The target is a YdhG-like domain-containing protein from Bacillota.

Target sequence: MMKTEFKSVDQYIENCPPEQQAVLREVRKIIHDTIPEAQEKISYDMPTFELFGGNVIHFAANKAHLGIYPGAAAIVAFAEKLSVYKTTKGAIQIPYTEPLPKQLIEEITEFCAHEREEKYKNKKR

Starting binder sequence: MDRLLKLFRKYPEILAEMAELAEDEGIKFTMDEKGEVYATIDGKPAEPSEFARELLERIKAIVKENQ

All structures and binding effects here are model predictions, not experimental findings.

True or false: with Ala22Asp, the binder is no longer predicted to bind as well as the starting design? False; it is predicted to bind better. Ala22, in the binder's second helix, only grazes target Tyr44. Aspartate rests against that tyrosine and hydrogen-bonds to it, which probably explains the gain, although binder Arg9 loses some packing against target Asp45. This candidate becomes the working design, the base for further mutations.

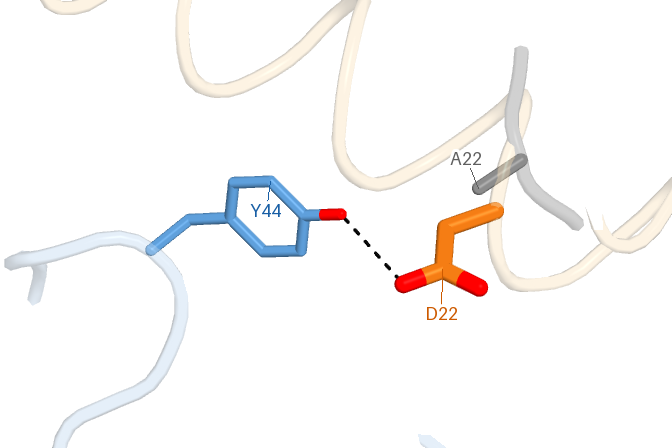
Ala22Asp beside target Tyr44, with the old side chain gray, the new one orange and target residues blue. In every panel, a dashed line is a polar contact in that particular model; the description keeps to bonds found in a majority of the models.

Does the Pro12Leu variant gain or lose predicted affinity compared with the working design? It loses a great deal. Pro12, early in the second helix, nestles against target Ala60, Asn62 and Tyr69, whereas the leucine variant has no reliably modelled placement. Proline is compact and suits the start of a helix, so leucine may both crowd the site and alter the backbone.

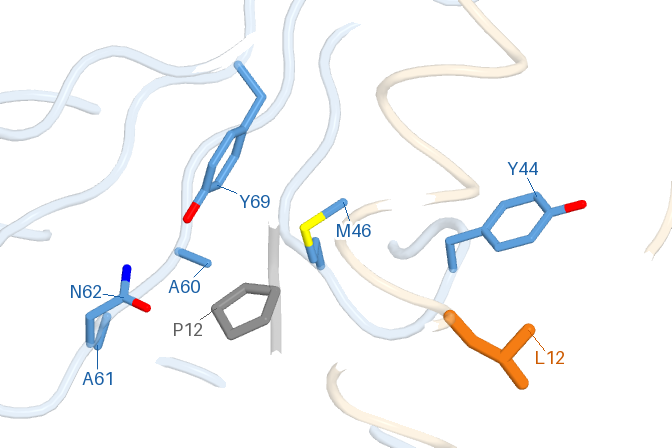
Pro12Leu laid onto the earlier design's pose, with target Tyr44, Met46, Ala60, Ala61, Asn62 and Tyr69.

How would Met18Leu/Asp22Tyr change the binder's modelled engagement with the target? It weakens engagement. Leu18 still lies against target Tyr44, as methionine does, but Tyr22 gives up the hydrogen bond and hardly reaches the ring. That lost bond is the likelier cause, though the two mutations are not separated.

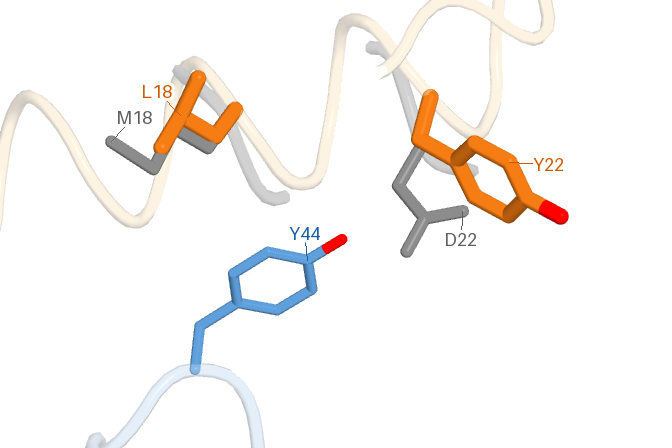
Met18Leu/Asp22Tyr beside target Tyr44.

Would the binder be expected to bind better or worse after Leu7Gln/Glu13Ala? Better. Position 7, in the first helix, has no lasting target contact with either residue. Glu13 sits against target Thr88 and Ala91, while alanine just brushes Tyr69 and Ala91. Elsewhere, binder Glu23 gains a backbone hydrogen bond with target Lys119. Removing a partly buried charge may help the helix settle, but neither mutation can be credited alone. Both join the working design.

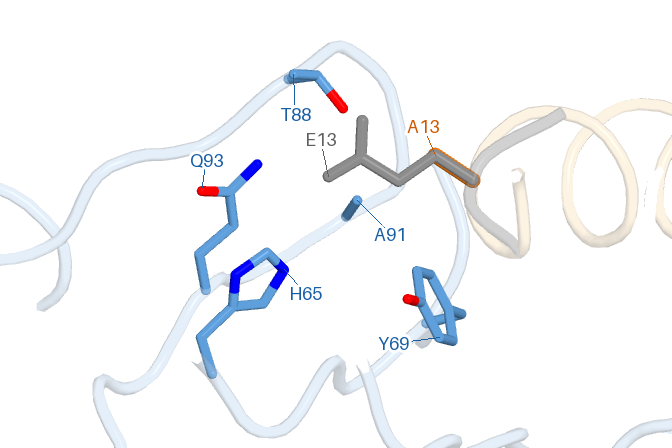
Glu13Ala with target His65, Tyr69, Thr88, Ala91 and Gln93.

True or false: Met1Glu/Ala13Ile/Leu15Met leaves the binder with lower predicted affinity than the working design? True, far lower, and the model cannot place it with confidence. In the working design, Met1 touches target Glu5 and Asp45, Ala13 skims Tyr69 and Ala91, and Leu15 lies against Tyr44 and Met46. Glutamate could repel the two acids, isoleucine could be too bulky, or methionine could fit less snugly than leucine.

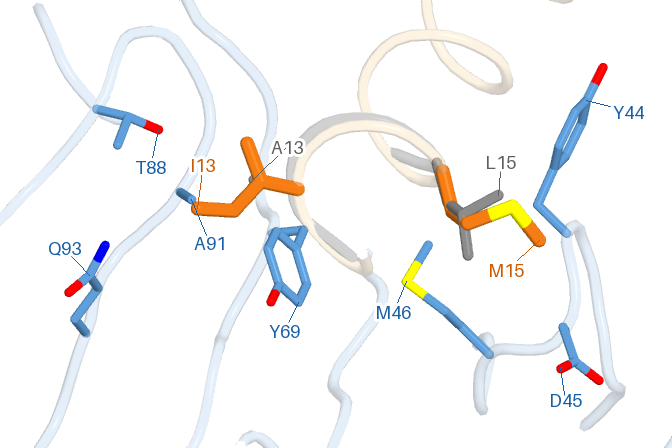
Leu15Met and Ala13Ile with target Tyr44, Asp45, Met46, Tyr69, Thr88, Ala91 and Gln93.

Is the Glu23Gln variant predicted to gain or lose affinity? It gains affinity. Glu23, late in the second helix, touches target Gly54, hydrogen-bonds to the Asn55 backbone, forms a salt bridge with Arg116 and bonds through its own backbone to Lys119. Glutamine gives up the last two interactions but keeps the others and adds packing against Asn55. A neutral amide, able to donate as well as accept hydrogen bonds, seems to suit this strand better than a charge. Gln23 is carried forward.

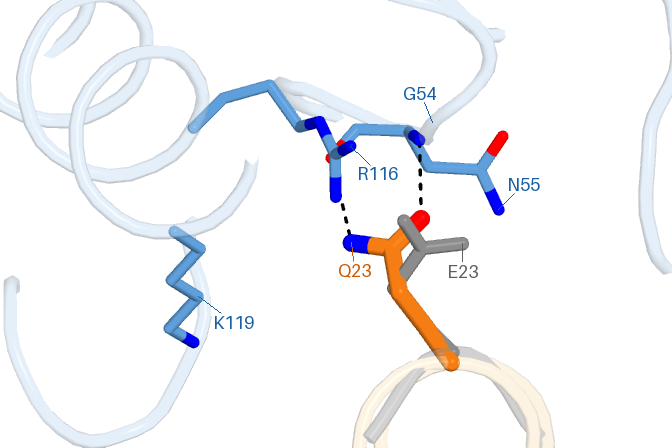
Glu23Gln with target Gly54, Asn55, Arg116 and Lys119.

What would Arg9Ala/Ala16Val do to predicted engagement? It weakens it sharply, leaving no dependable pose. Arg9, in the loop before the second helix, hydrogen-bonds to the backbone of target Thr4, leans on Phe6 and forms a salt bridge with Asp45. Alanine is too short and nonpolar to replace it. Ala16 sits directly against target Tyr69, where a branched valine may not fit, so either mutation could be responsible.

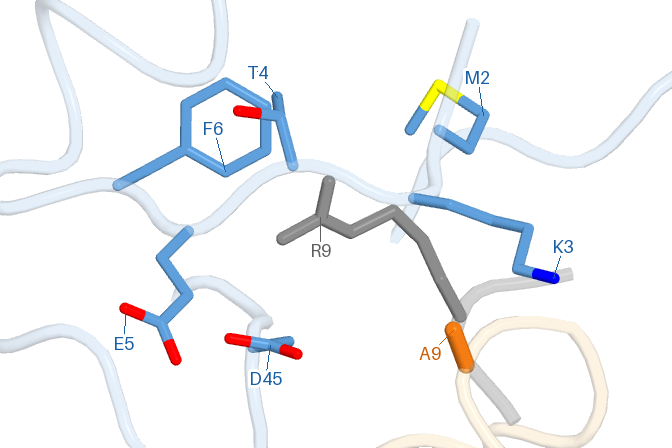
Arg9Ala with target Met2, Lys3, Thr4, Glu5, Phe6 and Asp45.

Would predicted binding be better or worse after Asp24Asn/Phe51Leu/Ala52Gly? Better. Asn24 replaces a salt bridge to target Lys119 with a hydrogen bond. In the third helix, Leu51 only grazes target Lys89, against which phenylalanine rests, and position 52 has no persistent target contact before or after. These contacts do not explain the gain or single out a mutation. All three enter the working design.

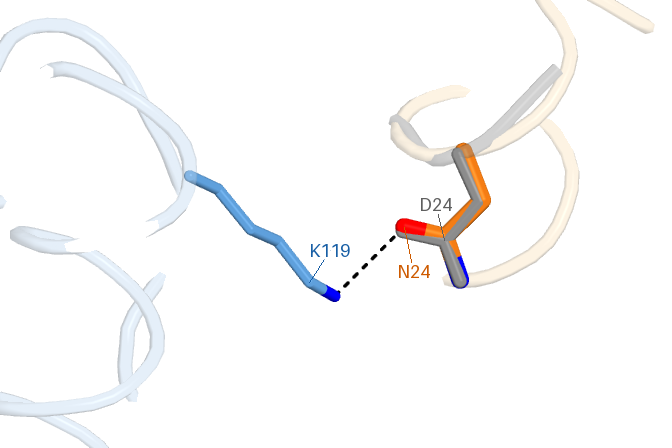
Asp24Asn beside target Lys119.

True or false: with Met18Glu/Asp22Tyr, the binder is no longer expected to bind as well as the working design? True, and by a wide margin. Glu18 still contacts target Tyr44, but puts a charge where a nonpolar chain suits the ring, and Tyr22 again forfeits the hydrogen bond. Binder Pro12 gains contact with target Met46, while Leu15 loses it and Arg9 leaves target Phe6. The drop exceeds that of Met18Leu/Asp22Tyr, which suggests the charge is costly, although the working design has changed in between.

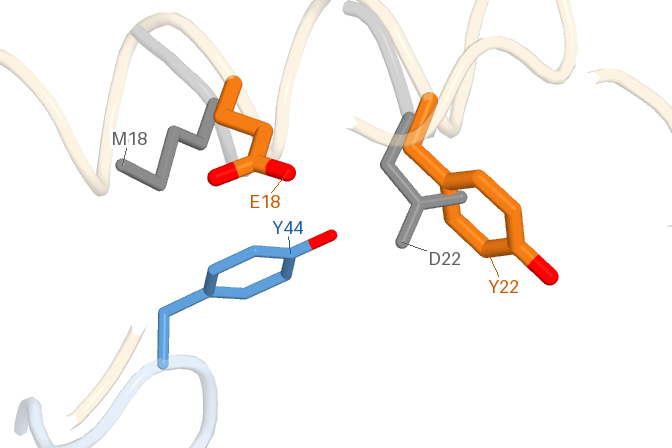
Met18Glu/Asp22Tyr beside target Tyr44.

Does the Asp22Ile/Gln23Asp/Asn24Asp variant gain or lose affinity in the model? It loses heavily. Ile22 touches target Tyr44 but cannot hydrogen-bond through its side chain. The shorter Asp23 scarcely reaches target Asn55, losing the backbone bond and the Gly54 contact. Asp24 restores the salt bridge to target Lys119, evidently without compensating. Binder Arg9, Pro12 and Leu15 also lose contacts with target Phe6, Asn62 and Met46 respectively, suggesting that the whole helix shifts.

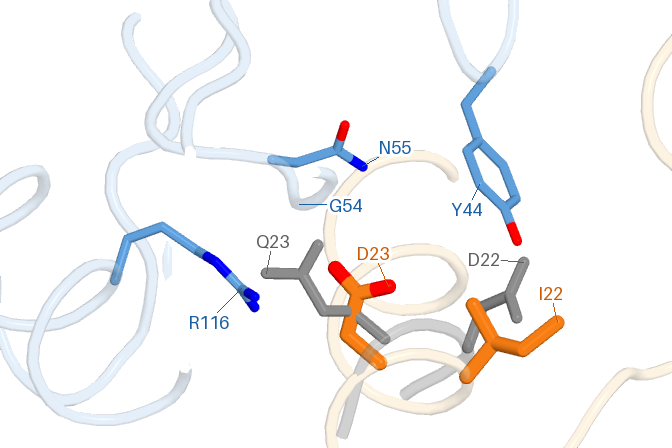
Gln23Asp and Asp22Ile with target Tyr44, Gly54, Asn55 and Arg116.

How would Ala16Leu/Asp22Asn/Lys28Arg alter computed engagement? It weakens it greatly, and the binder's placement becomes uncertain. Two mutations are chemically mild: asparagine could in principle keep Asp22's hydrogen bond to target Tyr44, and arginine keeps the charge of Lys28, a strand residue that only skims that tyrosine. Leucine, however, adds considerable bulk where Ala16 meets target Tyr69. Crowding there is plausible, as with valine, though neither is tested alone.

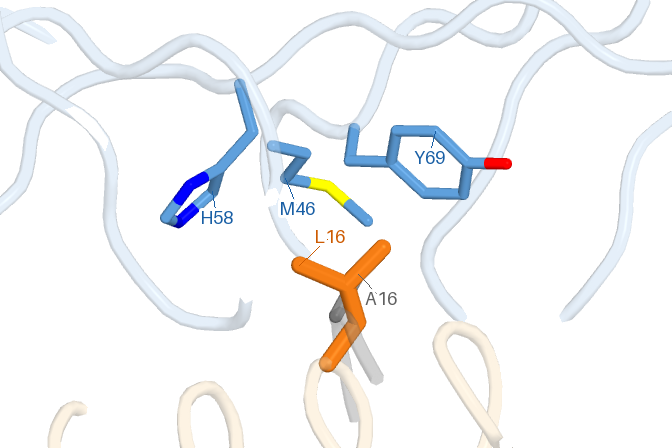
Ala16Leu with target Met46, His58 and Tyr69.

Would the binder be predicted to bind better or worse after Met18Ala/Gln23Glu? Much worse. Ala18 still meets target Tyr44, but has less surface to offer. Glu23 regains its salt bridge with target Arg116 while losing the Gly54 and Asn55 contacts. Binder Met1 moves from target Asp45 to Tyr44, and binder Glu54 forms a salt bridge with target Lys89. The new charge pairs apparently cannot replace the close fit, consistent with the earlier preference for Gln23.

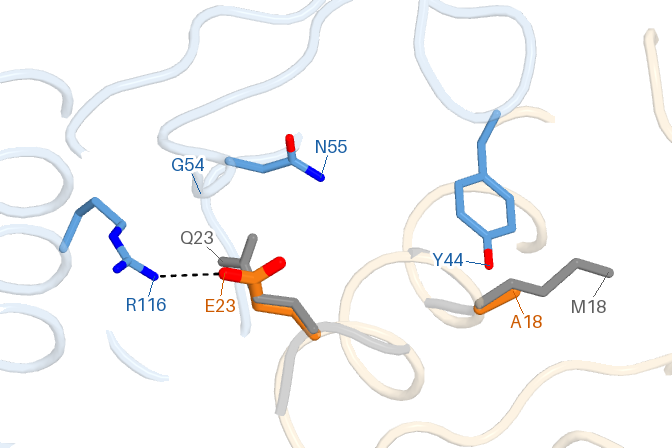
Gln23Glu and Met18Ala with target Tyr44, Gly54, Asn55 and Arg116.

True or false: with Arg9Asp, predicted binding falls below that of the working design? True, it binds less well in the model. Arg9 here hydrogen-bonds to the backbone of target Lys3, touches Phe6 and pairs with Asp45. Aspartate keeps only a glancing contact with Lys3, and binder Met1 also loses target Asp45. A long, positive side chain appears to suit this acidic spot. Since the pose survives without arginine, Val16 may account for much of the larger Arg9Ala/Ala16Val loss.

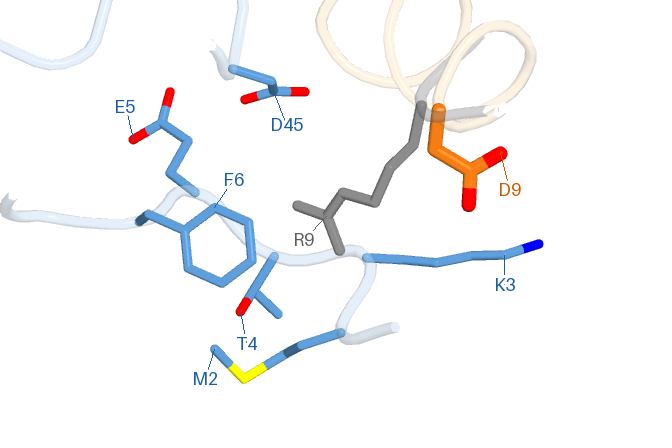
Arg9Asp with target Met2, Lys3, Thr4, Glu5, Phe6 and Asp45.

Should the Ala19Arg variant be expected to gain or lose affinity? It loses a great deal, and no convincing complex emerges. Ala19, midway along the second helix, presses its methyl group against target Tyr44. There is probably too little room here for a long, charged side chain.

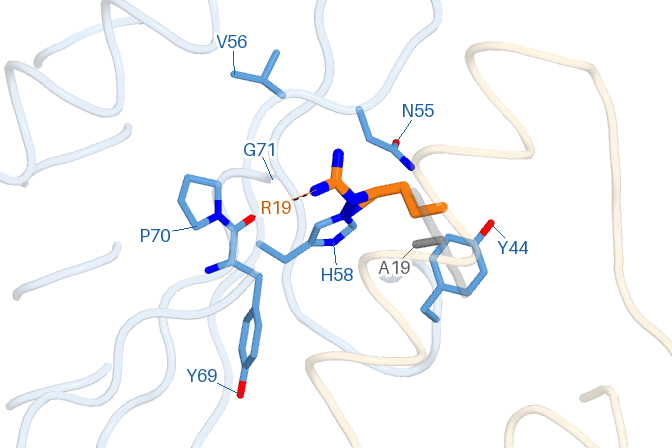
Ala19Arg with target Tyr44, Asn55, Val56, His58, Tyr69, Pro70 and Gly71.

How would Glu20Arg/Leu51Arg affect modelled engagement? It weakens engagement. Glu20 lies against target Gly71 and hydrogen-bonds to the backbone of Ala72, whereas arginine loses the bond and only brushes Gly71. Arg51 loses leucine's faint contact with target Lys89, which carries the same charge. A carboxylate can accept a bond from a backbone NH and an arginine side chain cannot, so position 20 is the likelier, though unproven, cause.

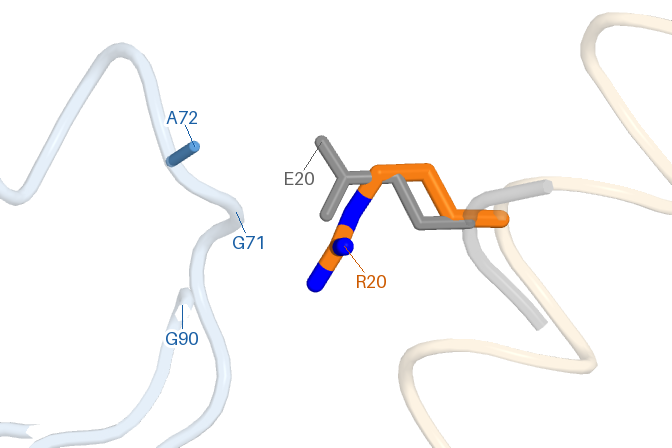
Glu20Arg with target Gly71, Ala72 and Gly90.

Would expected binding be better or worse after Ala19Leu/Gln23Glu? Far worse, with no trustworthy pose. Leucine adds bulk where Ala19 meets target Tyr44, and glutamate replaces the amide that fits against target Gly54 and Asn55. Other candidates with Glu23 keep a pose, so suspicion falls mainly on Leu19. Together with Ala19Arg, this suggests that size matters here even without a charge.

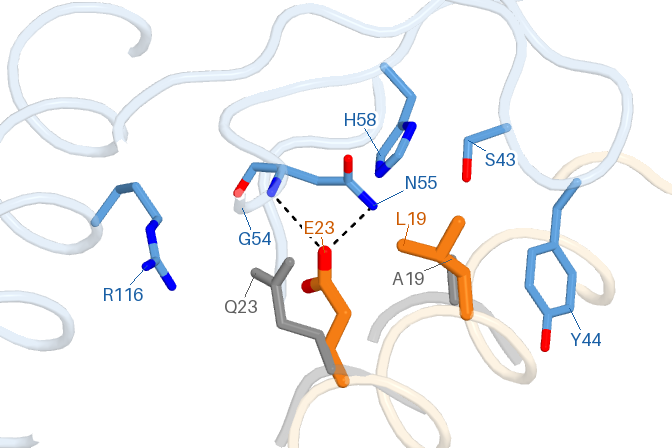
Ala19Leu/Gln23Glu with target Ser43, Tyr44, Gly54, Asn55, His58 and Arg116.

The best design overall carries Leu7Gln/Glu13Ala/Ala22Asp/Glu23Gln/Asp24Asn/Phe51Leu/Ala52Gly. It is predicted to bind far better than the start, with a confidently modelled interface.

Final binder sequence: MDRLLKQFRKYPAILAEMAELDQNEGIKFTMDEKGEVYATIDGKPAEPSELGRELLERIKAIVKENQ

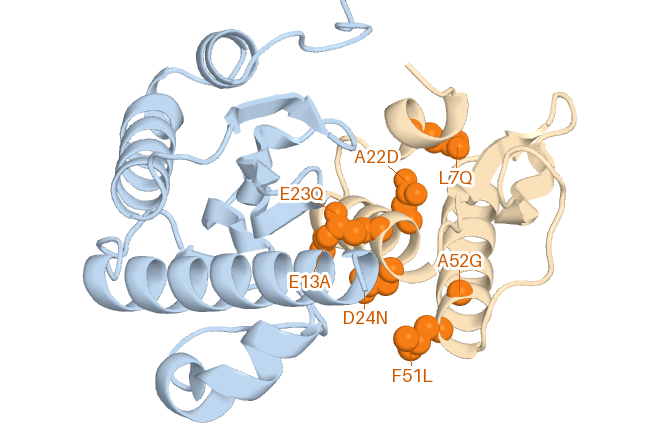
The final complex, with the target pale blue, the binder pale orange and side chains that differ from the start as orange spheres.

The predictions favor a binder whose second helix fits closely against target Tyr44 and Tyr69. Around Tyr44, they favor nonpolar binder residues at Leu5, Leu15 and Met18, a small Ala19 and a hydrogen-bonding Asp22. Near Tyr69, they favor compact Pro12 and Ala16, with alanine also retained at 13.

Polar binder residues hold the edges: Arg9 pairs with target Asp45, Glu20 bonds to the Ala72 backbone, Gln23 to the Asn55 backbone, and Asn24 to Lys119. The support is most direct for positions 9, 12, 19, 22 and 23, each tested by a single mutation.

The predictions argue against bulk at binder positions 12, 19 and probably 16, against reversing the charge at 9 and probably 20, and against giving up the hydrogen bond at 22. They also discourage trading Gln23's close fit for a salt bridge.